Side-chain replacements in a nanobody against a molybdopterin synthase subunit

The target was the molybdopterin synthase sulfur carrier subunit from Acidobacteriota.

Target sequence: MRVTVQFFARLRELAGCSSWTCEIADGATVADVWQAAEQQFPAIAAMAGRVSCAVNADFGRMNAVVHDGDEVAFLPPVSGGSATERD

Starting nanobody, numbered sequentially along the chain: QLQLQESGPGLVKPSETLSLTCTVSGGSISSPSSFWGWIRQPPGKGLEWIGHIFSDGQTLYNPSLENRVTISVDTSKNQFSLKLSSVTAADTAVYYCARLRFDLRRPELYYVRGQGTLVTVSS

Backbone model:
């Protein structure tokens, strides 16, 4: 199955892209998607264990099962000054 | 319109716990598209993110503070809170609560914040 991975903030810098199409086995979890992302973009391993996730814009847990066509976002701590203030 | 209001003591003694509450109006704290955070700005310095909490209770803290920080949510009161233990003068700052959201099409985090409240750590 295919999922679209979105990298935010510091993760985008470490990955060198904001979006990545991930080919992964059916029944995979968000954690499995993260592991595949680490293999593709080894630099993101620096943030392992310090990220939150969302599936289709709904915040969830790393053990959540993902489905074909899902958008998986990884969000690092905002301590790096990467959030933009908006009204 | 969404409004965020900080409340709590403006003076805290060293070694004690700083405790603040954010009251959310004009929106629901239980929204799965939003998460809720605390920011501080020490005098003459930039903004420092403290951490945030999701509607399901999952937290993510600034690693430099994580040993001293607890963020909690009370959905029945539409409030979330900050506790920062063992404070020192270095924790004197304006504290802001915030709602964070992101746009998957443009992977950027956006926030709106409250007015801020000054907390002074002093004997």

All structures and outcomes here were computed rather than measured, and real binding may differ.

1. Replacing proline 107 with glutamine, in the binder's CDR3, was predicted to be advantageous. Glutamine kept the packing on target Phe8 and the backbone hydrogen bond to target Arg12, and its amide added a hydrogen bond to target Gln6, a plausible source of the gain. Binder Asp103 also formed a salt bridge with target Arg86. This variant became the parent, the design on which further replacements were made.

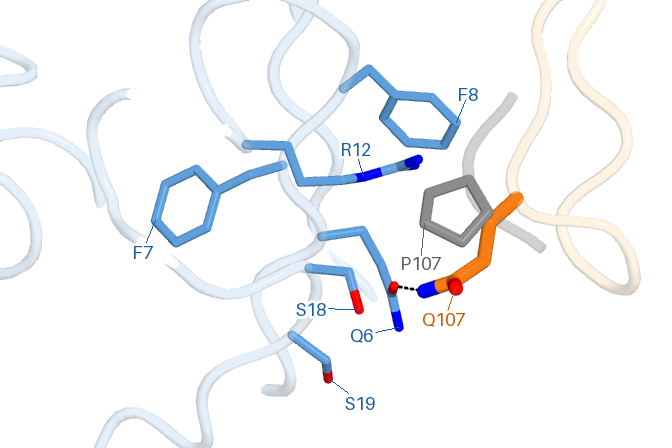
Proline 107 to glutamine near target Gln6, Phe8 and Arg12, with the old side chain gray, the new one orange and the target blue. The close-ups each come from a single predicted structure, whose polar contacts are dashed; the text follows the consensus of the predictions, so the two can differ.

2. Glutamine 58 to aspartate, in CDR2, ranked worse than the parent. Glutamine had only grazed target Gly60 and Arg61, and aspartate grazed Arg61 alone. The shorter side chain may have brought a charge to the interface without the reach to form a salt bridge.

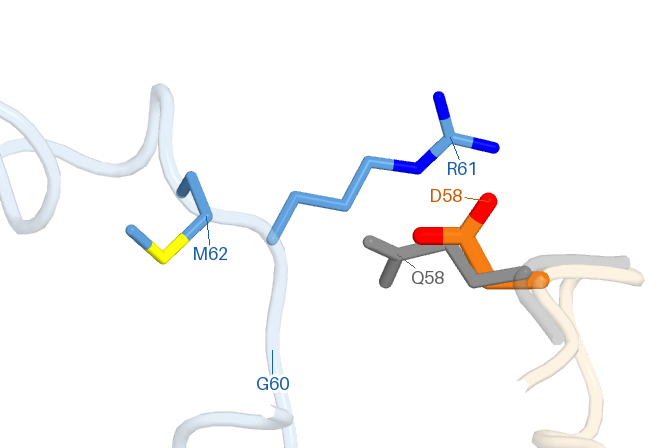
Glutamine 58 to aspartate beside target Gly60 and Arg61.

3. With histidine 52 to arginine in CDR2 and tyrosine 111 to leucine in CDR3, computed binding went down sharply. His52 had rested on target Val78, while Tyr111 lay along target Ala83, Thr84 and Glu85, its backbone hydrogen-bonded to those of Thr84 and Arg86. The variant could not be placed reliably on the target, and neither replacement could be blamed alone.

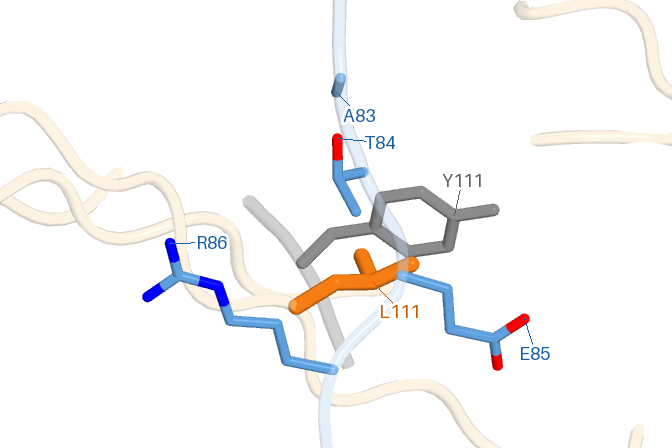
Tyrosine 111 to leucine, laid onto the parent's pose beside target Ala83 to Arg86.

4. Tyrosine 110 to alanine, in CDR3, was expected to hurt. Alanine still touched target Arg86, but that arginine lost its salt bridge to binder Asp103. The broad tyrosine ring may have held it in position for pairing.

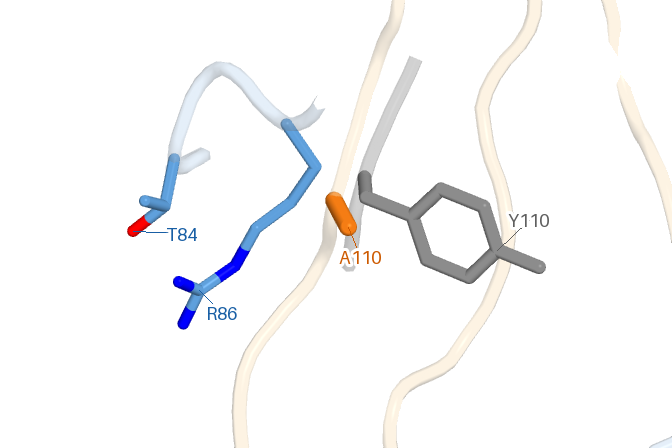
Tyrosine 110 to alanine near target Thr84 and Arg86.

5. Glutamine 58 to tyrosine, combined with tyrosine 111 to glutamine, ranked worse. No dependable binding geometry emerged. Losing the ring that lay along target Ala83 to Glu85 was one possible cause, and added bulk near target Gly60 and Arg61 was another.

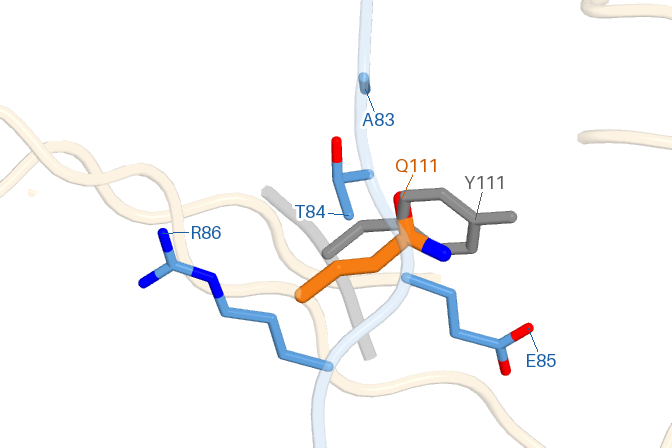
Tyrosine 111 to glutamine, superimposed on the parent's pose near target Ala83 to Arg86.

6. Serine 33 to isoleucine in CDR1 and leucine 60 to glycine in CDR2 were together predicted to be tolerated, and the parent was kept. Either residue at position 33 only brushed target Ala57 to Phe59. Glycine gave up leucine's packing on target Arg50, Val51 and Pro77, suggesting that this patch contributed little, unless isoleucine compensated.

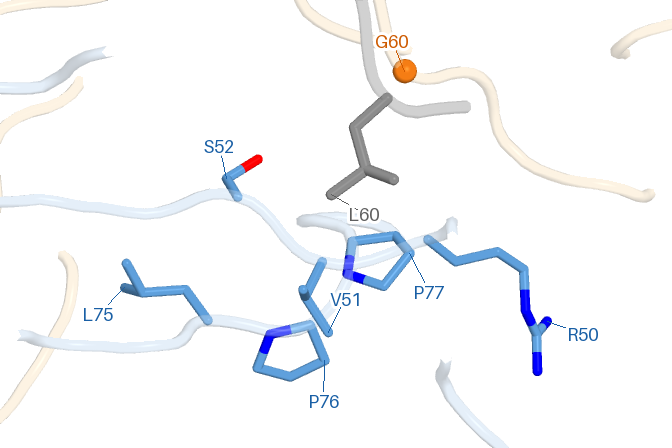
Leucine 60 to glycine near target Arg50, Val51 and Pro77.

7. Pairing glutamine 58 to tyrosine with tyrosine 111 to histidine was predicted to be severely damaging. Histidine offered a smaller, more polar ring to target Ala83 to Glu85, but the modelled complex was too uncertain to show its contacts. Tyr111 was never replaced alone, so its importance remained an inference.

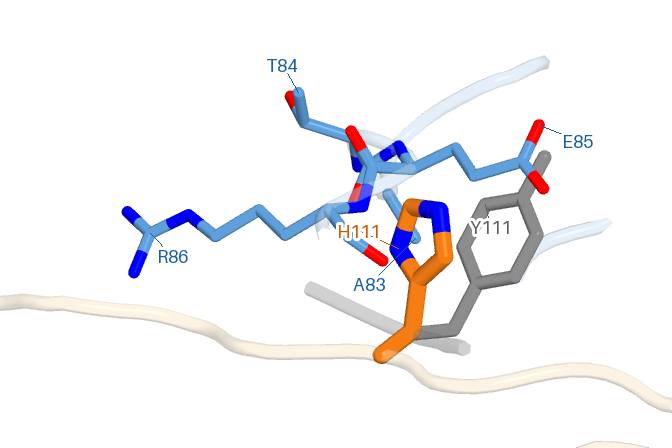
Tyrosine 111 to histidine, laid onto the parent's pose along target Ala83 to Arg86.

8. Leucine 60 to aspartate left computed binding about level and was not carried forward. Packing on target Arg50, Val51 and Pro77 gave way to glancing contact with Pro77 and Val78. As with glycine, the position appeared not to need a hydrophobic side chain.

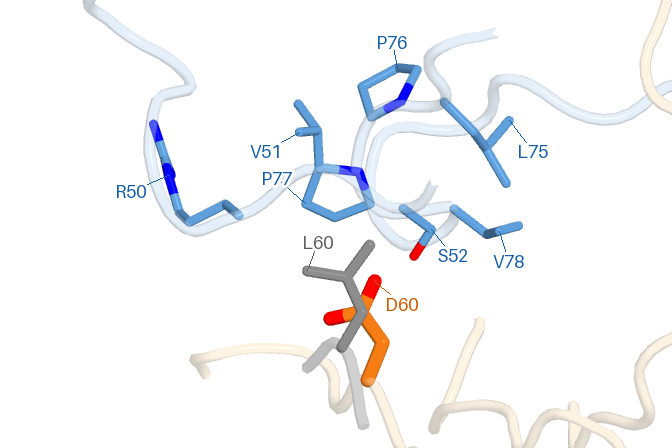
Leucine 60 to aspartate among target Arg50, Val51, Pro77 and Val78.

9. Valine 112 to glycine, in CDR3, ranked far worse. Valine had packed against target Asp87, and the variant had no trustworthy placement. That contact alone hardly explained so large a loss. Glycine may have loosened the binder's backbone next to Tyr111, where it paired with the target's.

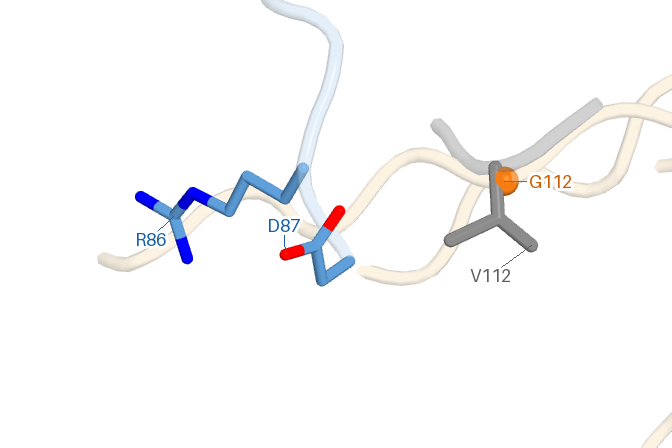
Valine 112 to glycine, overlaid on the parent's pose near target Arg86 and Asp87.

10. On changing phenylalanine 102 to isoleucine in CDR3, computed binding went up greatly. The ring had touched a hydrophobic patch of target Phe8, Ala54, Ala57, Phe59, Ala73 and Leu75, of which isoleucine kept Phe8, Phe59 and Leu75. The contacts did not explain the gain, though a compact branched side chain might have fitted with less strain. This variant became the parent.

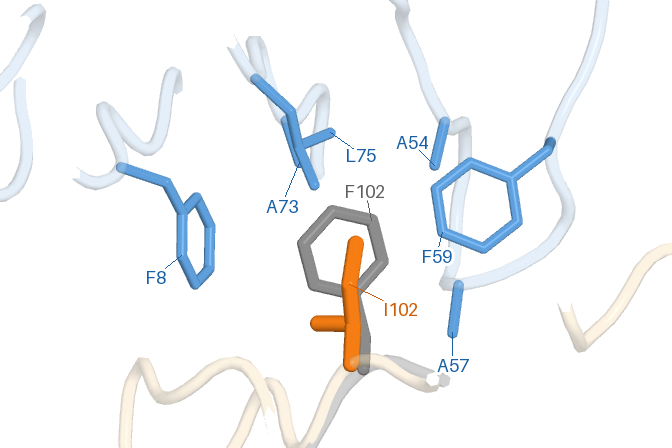
Phenylalanine 102 to isoleucine against target Phe8, Phe59 and Leu75.

11. Glutamate 108 to histidine, in CDR3, was expected to hurt badly. Glutamate had made a hydrogen bond to target Thr84 and a salt bridge to Arg86, whereas histidine only skimmed target Phe8 and Arg86. Binder Asp103 lost its bridge to Arg86 too, so the likely cost was depriving that arginine of its acidic partners.

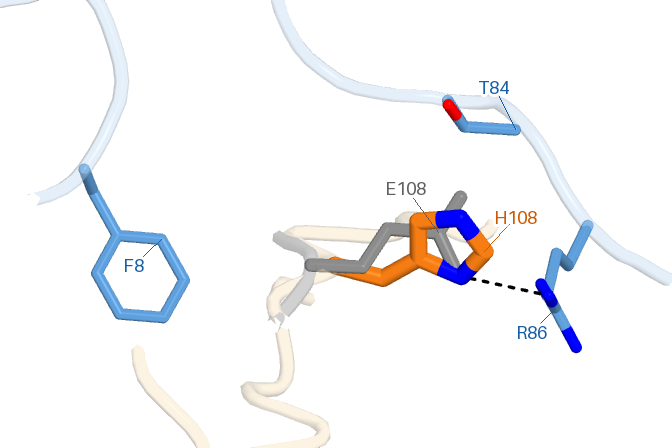
Glutamate 108 to histidine near target Phe8, Thr84 and Arg86.

12. Proline 32 to histidine in CDR1, with leucine 104 to arginine in CDR3, ranked better, and both entered the parent. Histidine preserved the packing on target Asp58 and the backbone hydrogen bond with Phe59. Arginine still lay against target Asn56 and Ala57, but formed a salt bridge with Glu71, which leucine had merely touched. That charge pairing seemed the likelier contribution.

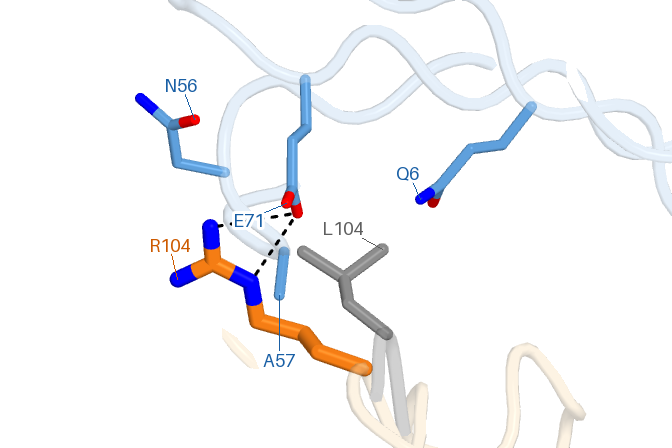
Leucine 104 to arginine beside target Asn56, Ala57 and Glu71.

13. Leucine 109 to methionine, in CDR3, was predicted to be highly damaging. Leucine had sat against target Leu75 and Ala83, its backbone bonded to that of Thr84. With methionine, the binding arrangement became uncertain. Both residues are hydrophobic, so leucine's branched shape probably mattered.

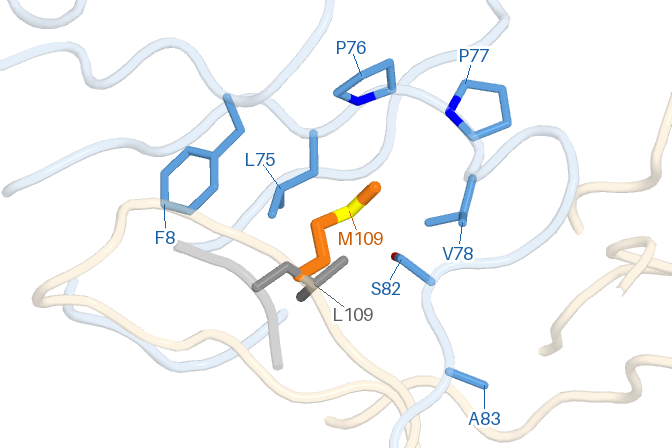
Leucine 109 to methionine near target Phe8, Leu75 and Ala83.

14. Changing histidine 32 back to proline left the ranking essentially unchanged, and the parent kept histidine. Both residues packed on target Asp58 and bonded to the backbone of Phe59. This pointed to binder Arg104 as the source of the gain in variant 12.

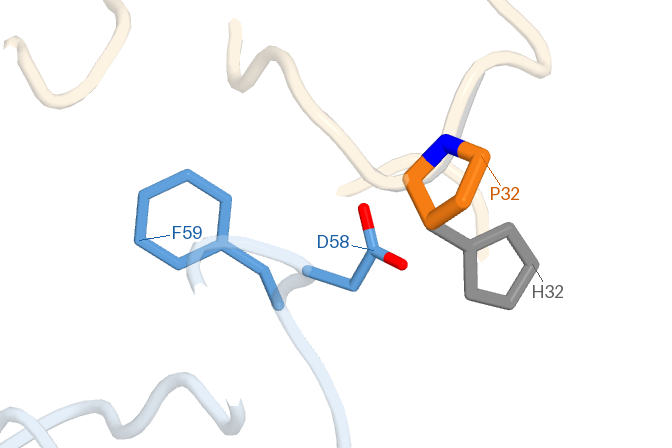
Histidine 32 to proline beside target Asp58 and Phe59.

15. With histidine 32 to arginine and glutamate 108 to aspartate, computed binding went down. Arginine added a salt bridge to target Asp58, and aspartate kept the one to target Arg86, so the local contacts did not account for the decline. Elsewhere, among other shifts, binder Asp56 lost a backbone hydrogen bond with target Arg61. The effects of the two replacements could not be separated.

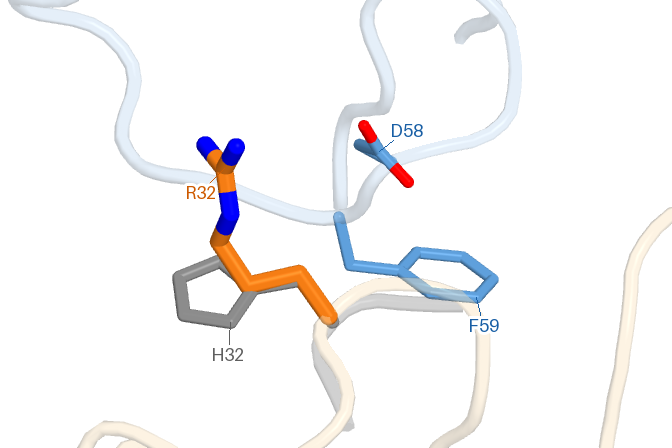
Histidine 32 to arginine beside target Asp58 and Phe59.

16. Glutamate 108 to glutamine, together with tyrosine 110 to glycine, ranked far worse. Neutral glutamine lost the salt bridge to target Arg86, glycine made no lasting contact, and binder Asp103 no longer packed on that arginine. In line with variants 4 and 11, Arg86 appeared to favor both negative charge and a ring beside it.

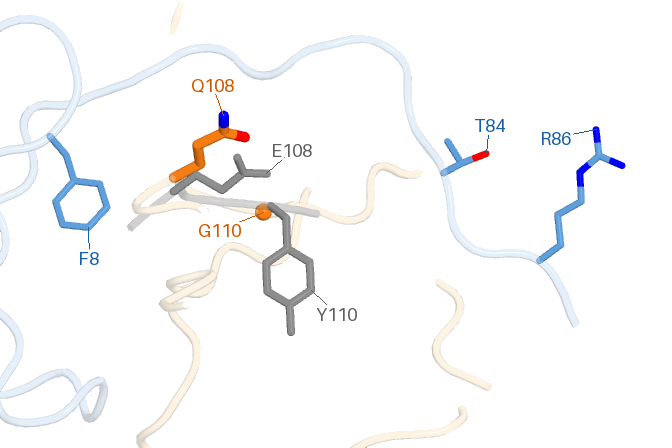
Glutamate 108 to glutamine and tyrosine 110 to glycine near target Phe8, Thr84 and Arg86.

17. Isoleucine 102 to methionine and leucine 109 to phenylalanine were jointly expected to hurt considerably. Both kept their earlier contacts, with methionine also reaching target Ala54 and phenylalanine reaching target Val78. Meanwhile binder Phe35 and His52 exchanged contact with target Val78 for contact with Ser52. The longer or bulkier side chains may have disturbed the fit, although neither could be singled out.

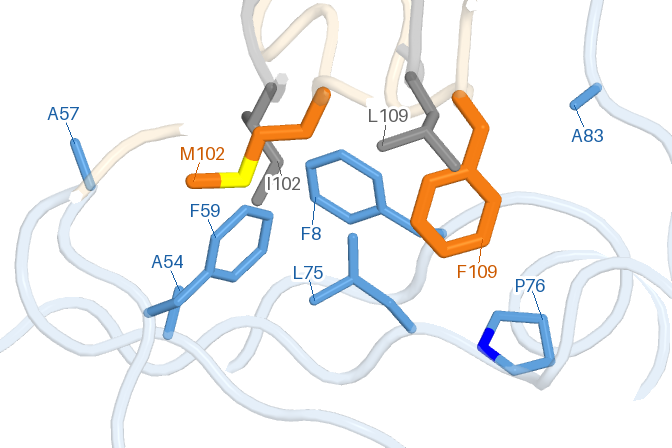
Leucine 109 to phenylalanine and isoleucine 102 to methionine among target Phe8, Ala54, Phe59, Leu75 and Ala83.

18. Phenylalanine 35 to leucine in CDR1, with phenylalanine 54 to serine in CDR2, was predicted to be advantageous, and both were kept. Leucine stayed on target Phe59 but lost Val78, while serine gave up the packing on target Ser52 and Phe59. Elsewhere some packing on target Val78 and Ser79 disappeared, but binder Pro63 met target Pro77, binder Leu109 met target Phe8, and binder Gln107 regained its hydrogen bond to target Gln6. Removing bulk may have let the surfaces settle differently, with the credit belonging to the pair.

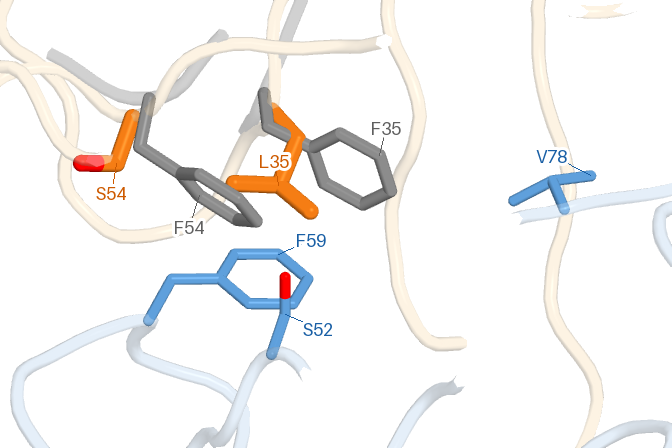
Phenylalanine 35 to leucine and phenylalanine 54 to serine near target Ser52, Phe59 and Val78.

Variant 18 was the best overall, ranking far better than the start, with a confidently predicted interface. It differed from the starting nanobody by His32, Leu35, Ser54, Ile102, Arg104 and Gln107.

Final sequence: QLQLQESGPGLVKPSETLSLTCTVSGGSISSHSSLWGWIRQPPGKGLEWIGHISSDGQTLYNPSLENRVTISVDTSKNQFSLKLSSVTAADTAVYYCARLRIDRRRQELYYVRGQGTLVTVSS

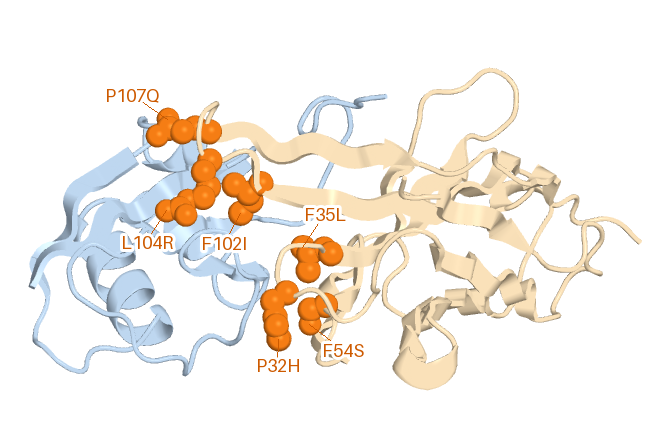
The final complex, with the target pale blue, the binder pale orange and the side chains that differ from the start as orange spheres.

The predictions favored an interface carried mainly by CDR3. Against the target's hydrophobic Phe8, Phe59 and Leu75, they preferred compact branched side chains, with isoleucine at binder position 102 and leucine at 109, and the smaller Leu35 and Ser54 as a pair. Around that patch they favored matched polar partners: binder Gln107 for target Gln6, binder Arg104 for target Glu71, and binder Glu108 and Tyr110, accompanied by Asp103, for target Arg86. Binder Val112 and probably Tyr111 were best retained where the two backbones paired along the target's tail.

Binder position 60 tolerated glycine or aspartate, and position 32 either proline or histidine. The predictions argued against aspartate at 58, removing the charge at 108, methionine at 109, and very small residues at 110 or 112. At the hydrophobic patch, they appeared to reward a suitable shape more than additional contacts.